The target is ketosteroid isomerase.

Target sequence: MTREEMDELFERHCAAEAANDVDAIMDTLAEDVEHDAVGDPQGTLRDPAAIAQRYRDLFDAISEDKMETVHRYYGEDFFVDESHWYGRATGTFLGIPGGNRPIDFRILHVCEIRDDKISRENVWLDTAAIMQQLTAPA

Starting binder sequence: MKYEDLTPQDIETLKGTLKSYIRTMELIKDYKEIKEAINEIVKGSGHMKYFEFITSLIKQGKVKFN

Predicted complex (target, then binder):
Amino acid sequence: MTREEMDELFERHCAAEAANDVDAIMDTLAEDVEHDAVGDPQGTLRDPAAIAQRYRDLFDAISEDKMETVHRYYGEDFFVDESHWYGRATGTFLGIPGGNRPIDFRILHVCEIRDDKISRENVWLDTAAIMQQLTAPA
Amino acid sequence: MKYEDLTPQDIETLKGTLKSYIRTMELIKDYKEIKEAINEIVKGSGHMKYFEFITSLIKQGKVKFN
């Protein structure tokens, strides 16, 4: 894929996430995708039903206002997007009641590509920043 | 996190997390800026302590890796 094609793929993926549209998210993933949210106790998921449930659980915990790309890096068959995410913790997030608090954090998506789909998604959240914001005095 | 509190499933999940981390580090090994961004997140989020923990268990022979 060209850089422009990788951008279009990732932007479609992110737009689906912002809309909480799990079916549209799954359409950007390969059938045999490896989905790895770093730190998640379930580890890497490969079952599409389990991956879809991971996204539904995420949407029960947080609500996105915006996500802004800071930098994007390109390899031959992968890209890395460094972004800053802004929104609210509308449910329990990282085991902490969110209290509808505004949160913002750095996120990295390492995405390997095969056949014009994301074949591995490896996601790094700044969990220390999130936990600090959720546990700070109101 | 303590070794004695871990179930066999917890151990397998930790091993899988380490394998995934190694895969990412190998993928990006020639990209200095990506390595720096991940290192900042890992240090700030406690992920490094997590990886150090499972690595120490492997070195002690308490966990087989691969």
């Amino acid at each position: 894929m060209t850089r422009e094609e990788m951008d279009e793929l990732f932007e479609r993926h992110c737009a689906a996430e912002a809309a909480n549209d799990v079916d549209a998210i799954m359409d950007t993933l390969a059938e045999d995708v490896e989905h790895d949210a770093v730190g998640d106790p379930q580890g890497t998921l490969r079952d599409p039903a389990a991956i879809a449930q991971r996204y539904r659980d995420l949407f029960d915990a947080i609500s996105e206002d915006k996500m802004e790309t800071v930098h994007r890096y390109y390899g031959e068959d992968f890209f890395v997007d460094e972004s800053h995410w802004y929104g609210r913790a509308t449910g329990t997030f990282l085991g902490i009641p969110g209290g509808n608090r505004p949160i913002d954090f750095r996120i990295l998506h390492v995405c390997e590509i095969r056949d014009d789909k994301i074949s591995r998604e490896n996601v790094w959240l700044d969990t220390a920043a999130i936990m600090q914001q959720l546990t700070a005095p109101a | 996190m303590k070794y004695e509190d871990l179930t066999p499933q917890d151990i397998e999940t930790l091993k899988g997390t380490l394998k995934s981390y190694i895969r990412t580090m190998e993928l990006i090994k020639d990209y200095k800026e990506i390595k720096e961004a991940i290192n900042e997140i890992v240090k700030g989020s406690g992920h490094m302590k997590y990886f150090e923990f499972i690595t120490s268990l492997i070195k002690q022979g308490k966990v087989k890796f691969n």

Nothing here has been measured: all structures and all effects on binding are computed predictions.

## Variant 1: Y31→V

The Y31→V variant, set against the starting design as its parent, is predicted to be an equivalent binder of the target. In the parent, the loop residue Y31 rests against the target's F78, whereas valine makes no lasting contact with the target. The tyrosine's contact appears to be worth little in this background. The mutation is not carried forward.

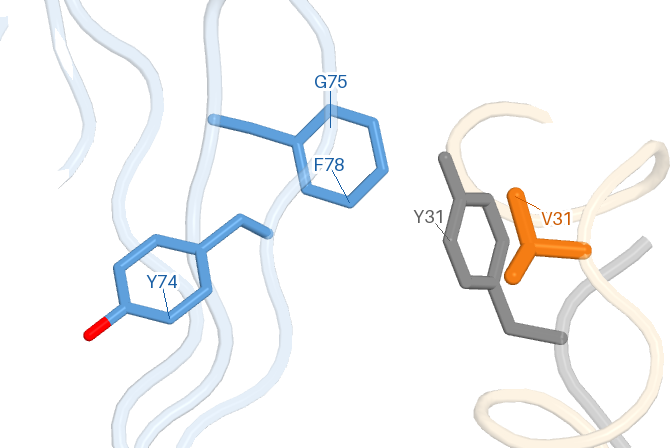
Binder mutation Y31→V beside target Y74, G75 and F78, with the old side chain in gray, the new one in orange and the target's residues in blue. In every panel, a dashed line is a polar contact in that particular model; the text counts only contacts that most of the models share.

## Variant 2: I38→V

The I38→V mutant is expected to bind the target far more avidly than the parent. Shortening this helix 2 side chain by a carbon moves its contact from the target's W124 to L108. Helix 1 also engages a target loop: binder Q9 hydrogen-bonds to the backbone of P41, while binder T13 and T17 meet the target's G39 and V38, respectively. Binder T24 loses its hydrogen bond to target R120.

Such widespread changes suggest that the smaller side chain lets the whole binder settle more closely onto the target. This variant becomes the parent.

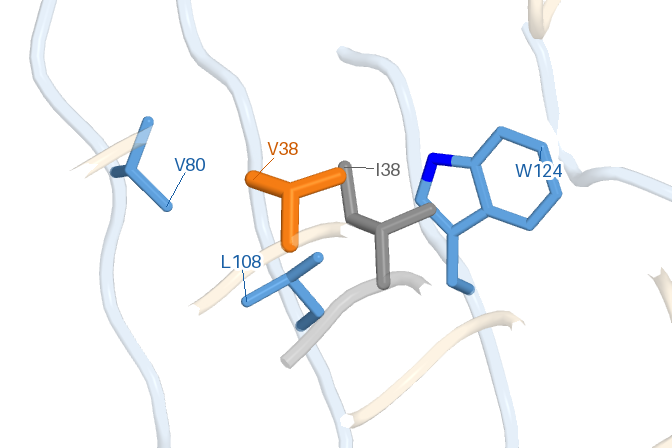
Binder mutation I38→V with target V80, L108 and W124.

## Variant 3: Y21→H

Judged against the parent, the Y21→H variant's predicted hold on the target is looser. Both rings lie against the target's W124 from helix 1, and binder T24 even regains its hydrogen bond to target R120, so the contacts alone do not explain the loss. The smaller, more polar histidine may cover the tryptophan less well. Y21 stays.

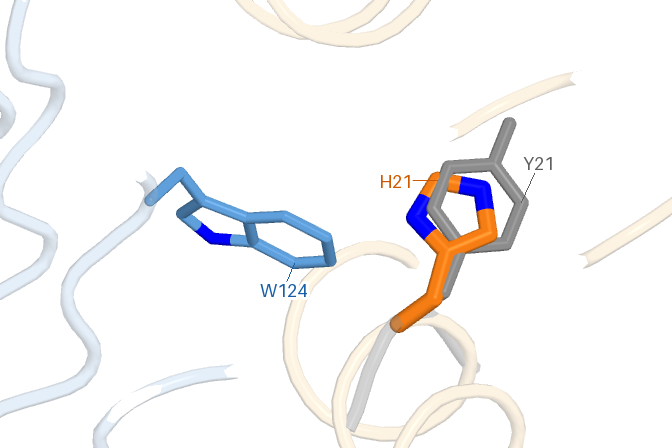
Binder mutation Y21→H next to target W124.

## Variant 4: Y31→F

The Y31→F variant is modelled as a weaker binder than the parent. In the current parent, this loop tyrosine touches the target's G75 and F78 and hydrogen-bonds to the backbone of E76. Phenylalanine preserves the packing but has no hydroxyl to make that bond, which is the likely cost. The starting design lacks the bond, which may be why it tolerates valine here. Tyrosine is retained.

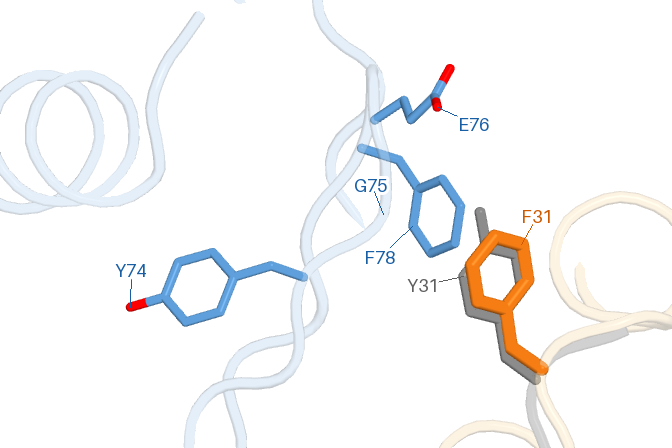
Binder mutation Y31→F with target Y74, G75, E76 and F78.

## Variant 5: L27→G

The L27→G mutant is predicted to bind far less avidly than the parent. L27, in helix 1, sits against the target's F78 and E112. The variant cannot be placed on the target with confidence, so its contacts are unknown. Glycine removes the hydrophobic side chain and also tends to destabilize helices, and either effect could contribute. The parent keeps L27.

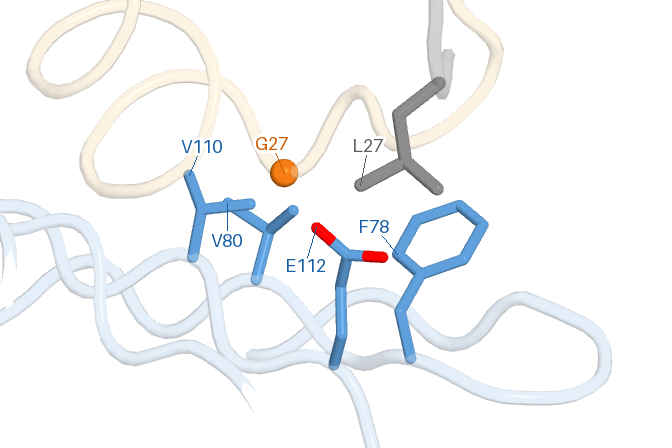
Binder mutation L27→G, with the variant overlaid on the parent's pose, near target F78, V80, V110 and E112.

## Variant 6: S20→D

Compared with the parent, the S20→D variant has a much looser computed hold on the target. The serine, in helix 1, hydrogen-bonds to the target's D36. Aspartate still touches D36 but replaces that bond with a close approach of negative charges. Their repulsion probably outweighs the backbone hydrogen bonds gained between binder D20 and target R120 and between binder S45 and target T127. The mutation is dropped.

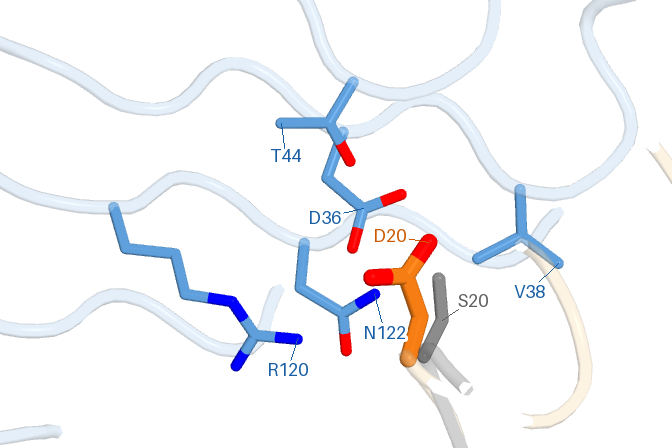
Binder mutation S20→D among target D36, V38, R120 and N122.

## Variant 7: T17→D

Set against the parent, the T17→D variant is an equivalent binder in the prediction. Either helix 1 side chain contacts the target's V38, and aspartate adds a hydrogen bond to the backbone of G39. Binder T24 and the backbone of S20 gain hydrogen bonds to target R120, while binder T13 leaves target G39. The added bonds may only repay the lost packing and the cost of drawing a charge out of water. The parent is unchanged.

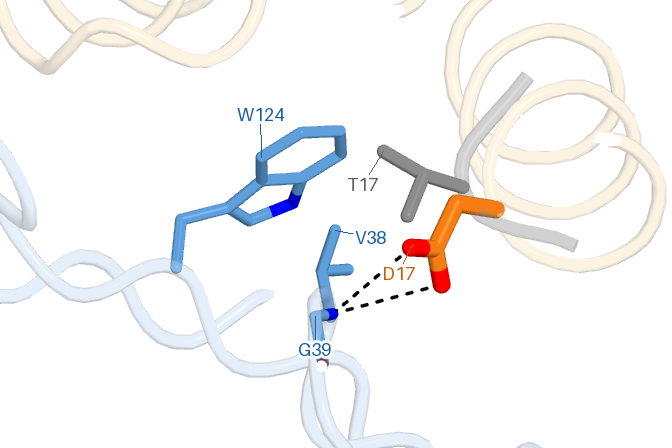
Binder mutation T17→D with target V38, G39 and W124.

## Variant 8: Y31→K

The Y31→K mutant is expected to bind less avidly than the parent. Lysine still reaches the target's F78 from the loop, but loses the tyrosine's contact with G75 and its bond to the E76 backbone. Binder H47 also loses a hydrogen bond to the backbone of target L125. As with phenylalanine, touching F78 seems unable to replace the hydroxyl's bond, and Y31 remains.

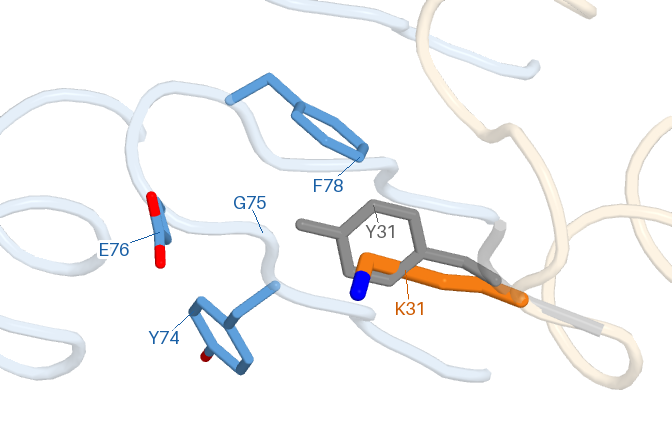
Binder mutation Y31→K beside target Y74, G75, E76 and F78.

## Variant 9: E33→N

Judged against the parent, the E33→N variant's modelled hold is neither firmer nor looser. The glutamate, in helix 2, leans on the target's Y73, which the shorter asparagine only grazes. Neither that contact nor the negative charge appears to matter much. The mutation is not kept.

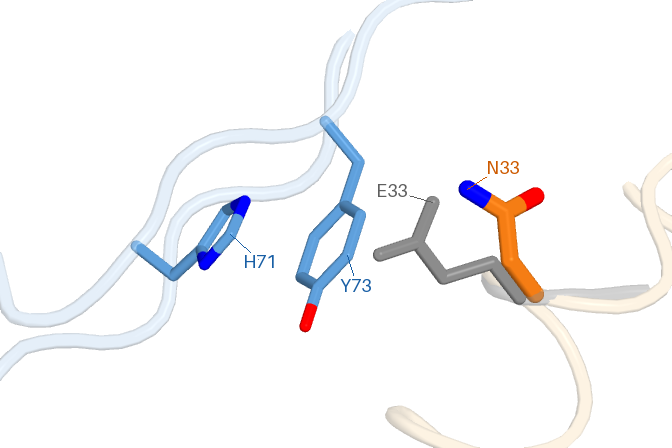
Binder mutation E33→N near target H71 and Y73.

## Variant 10: I34→Y

The I34→Y variant is predicted to be a far weaker binder than the parent. From helix 2, isoleucine fits against the target's Y73, F78 and V80. Tyrosine keeps Y73 and F78 but trades V80 for Y74, touching it and hydrogen-bonding to its backbone. Meanwhile, binder Y31 loses its contact with target G75 and its bond to the E76 backbone. The bulky ring probably displaces the neighboring binder loop, costing more than its own new bond returns. I34 stays.

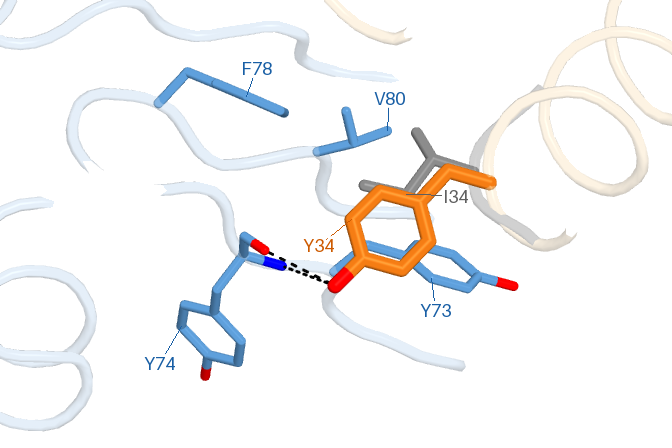
Binder mutation I34→Y with target Y73, Y74, F78 and V80.

## Variant 11: T24→W

The T24→W mutant is computed to bind much less avidly than the parent. The threonine, in helix 1, touches the target's V110 and hydrogen-bonds to N122. Tryptophan keeps both interactions and spreads over target L108, N122 and W124, so lost contacts are not the explanation. So large a ring in the middle of the interface may keep the surrounding surfaces from fitting snugly. The parent retains T24.

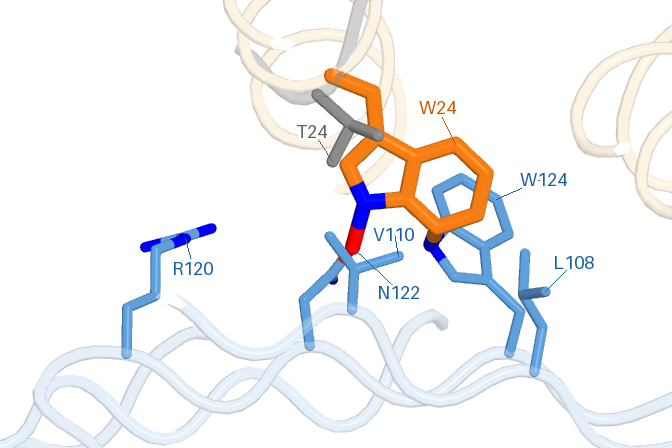
Binder mutation T24→W among target L108, V110, N122 and W124.

## Variant 12: I41→F

Relative to the parent, the I41→F variant's predicted hold on the target is firmer. Isoleucine at this helix 2 position contacts the target's E82 and L108. Phenylalanine lies across R106, I107 and L108 and extends to W124, L125 and D126. A broad, flat ring appears to suit this stretch of the target's sheet, even though binder E40 now comes near the like charge of target E82. This variant becomes the parent, carrying I38→V and I41→F.

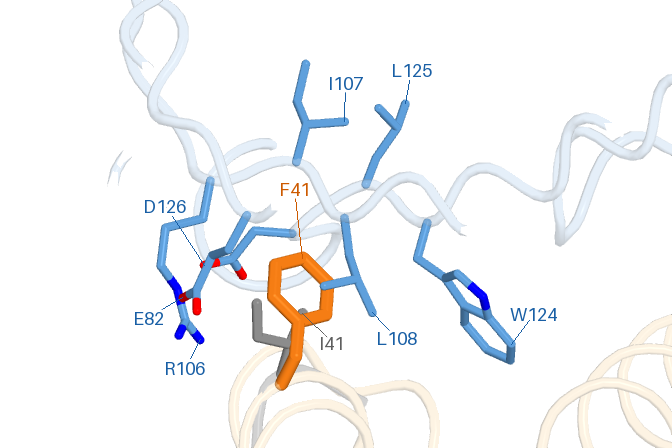
Binder mutation I41→F with target E82, R106 to L108 and W124 to D126.

## Variant 13: I34→A

The I34→A variant, set against the new parent, is modelled as an equivalent binder. Alanine keeps the helix 2 contact with the target's Y73 but falls short of F78 and V80. Binder E40 loses both a salt bridge with target R106 and its unfavorable approach to E82, changes that may offset each other. Position 34 seems to tolerate lost bulk better than added bulk, although the tyrosine variant has a different parent. Alanine is not adopted.

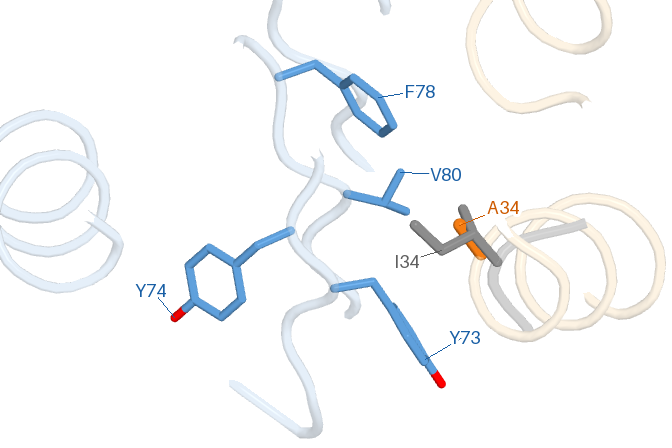
Binder mutation I34→A beside target Y73, Y74, F78 and V80.

## Variant 14: Q9→N

The Q9→N mutant is expected to bind about as well as the parent. Glutamine in helix 1 hydrogen-bonds to the backbone of the target's P41, while asparagine, a carbon shorter, only brushes that residue. This peripheral bond probably adds little, since water can satisfy the same groups. Q9 is left in place.

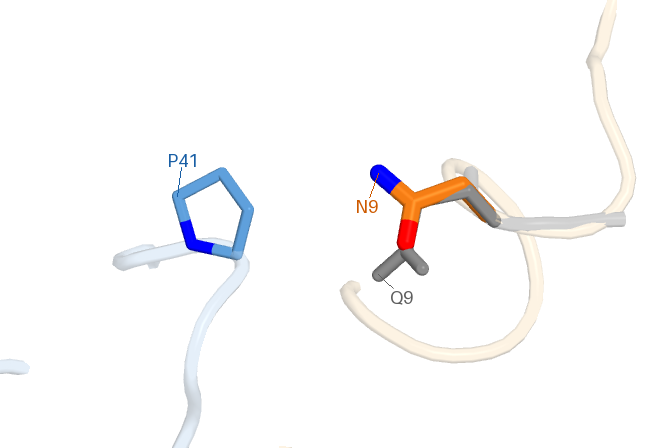
Binder mutation Q9→N next to target P41.

## Variant 15: G44→L

Judged against the parent, the G44→L variant's computed hold is essentially unchanged. This helix 2 glycine makes only glancing contact with the target's R106, D126 and A128, and leucine likewise only skims D126 and A128. Binder T24 gains a hydrogen bond to target R120 and binder F41 meets target E82, while binder E40 loses its charge interactions with R106 and E82. The leucine apparently finds little surface to cover, and it is not carried forward.

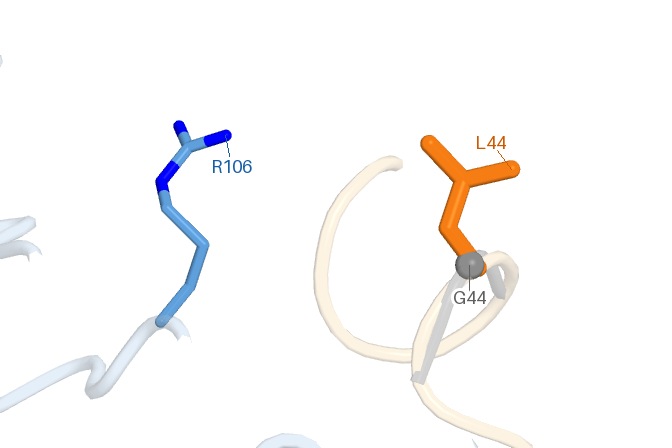
Binder mutation G44→L near target R106.

## Variant 16: F51→I

The F51→I variant is predicted to be a stronger binder than the parent. Both side chains contact the target's W124 from helix 3, and the differences arise nearby: binder S20 now touches W124 too, and binder H47 gains a hydrogen bond to target T127. The smaller hydrophobic residue may give its neighbors room to close in around the tryptophan. This variant becomes the parent.

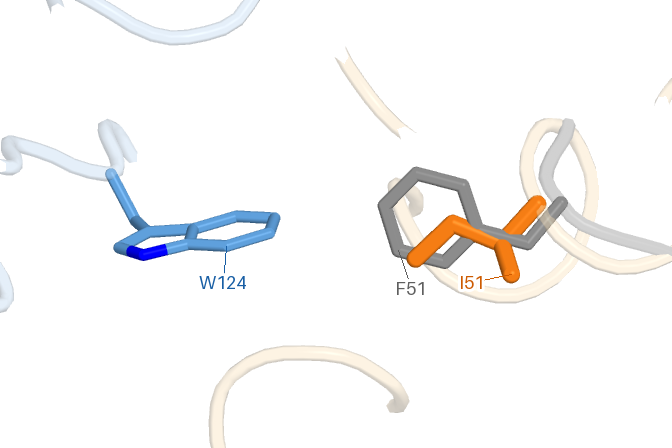
Binder mutation F51→I against target W124.

## Variant 17: T24→L

The T24→L mutant is expected to bind the target much as the parent does. Leucine keeps the helix 1 contact with the target's V110, gives up the hydrogen bond to N122 and reaches W124. Hydrophobic packing plausibly makes up for the polar bond. Alongside the tryptophan result, this suggests that size matters more than polarity here. T24 remains.

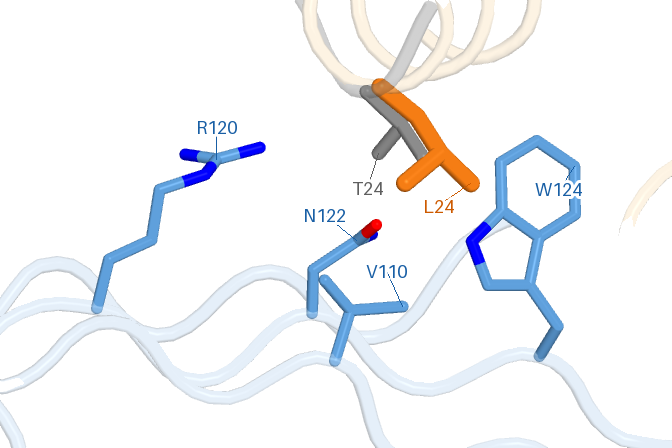
Binder mutation T24→L with target V110, R120, N122 and W124.

## Variant 18: F41→H

Against the parent, the F41→H variant's predicted hold is neither firmer nor looser. Histidine in helix 2 still covers the target's R106, I107 and L108. It loses the phenylalanine's packing with E82, W124, L125 and D126, but hydrogen-bonds to the W124 backbone. A flat ring may be the useful feature they share, with the new bond compensating for the smaller footprint. The parent keeps F41.

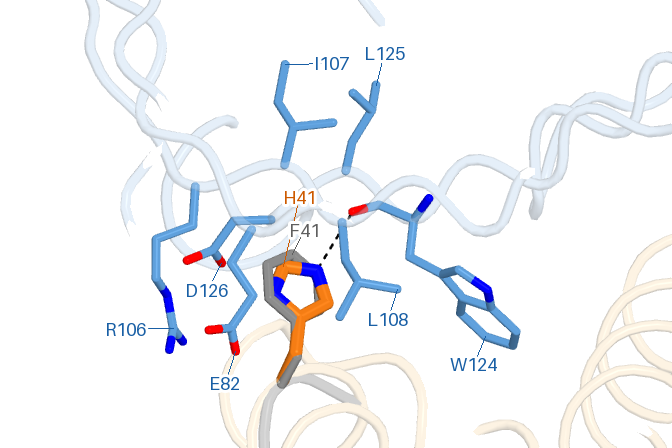
Binder mutation F41→H with target E82, R106 to L108 and W124 to D126.

## The best design and what the target favors

The best design carries I38→V, I41→F and F51→I. It is predicted to bind far more strongly than the starting design, and its interface is modelled with confidence.

Final binder sequence: MKYEDLTPQDIETLKGTLKSYIRTMELIKDYKEIKEAVNEFVKGSGHMKYIEFITSLIKQGKVKFN

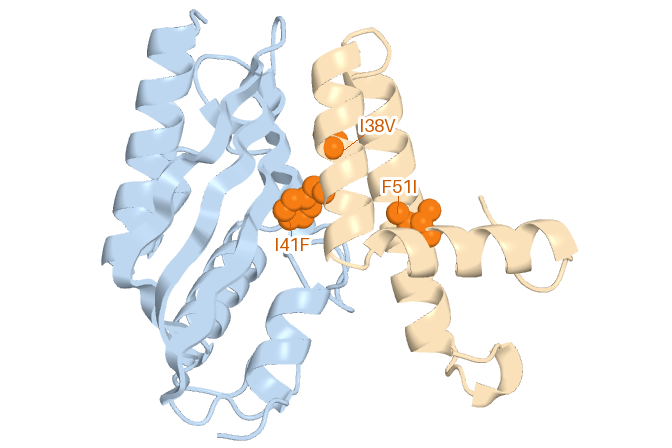
The whole final complex, with the target in pale blue, the binder in pale orange and the side chains that differ from the start as orange spheres.

The predictions favor a binder that covers the target's hydrophobic strand residues F78, V80, L108, V110 and W124 with closely sized side chains. Around L108 and W124, they prefer valine to isoleucine at binder position 38, isoleucine to phenylalanine at 51, tyrosine to histidine at 21, and a flat ring, either phenylalanine or histidine, at 41. Near target F78, they favor keeping leucine at binder position 27, and tyrosine at 31 wherever its hydroxyl can reach the target's E76 backbone.

On the polar side, the predictions favor a neutral hydrogen-bond donor, serine, at binder position 20 opposite target D36. Binder R23 forms salt bridges with target E34 and E112 in both the starting and final designs, although no variant tests their value. Binder positions 9, 17, 33 and 44 each accept the one substitution tried with little predicted effect.

The changes to avoid, given their large predicted losses, are a negative charge at binder position 20, glycine at 27, and a bulky aromatic at 24 or 34. Threonine or leucine suits position 24, and isoleucine or alanine suits 34. At both sites, the predictions favor a side chain of modest size over a large one that reaches new target residues.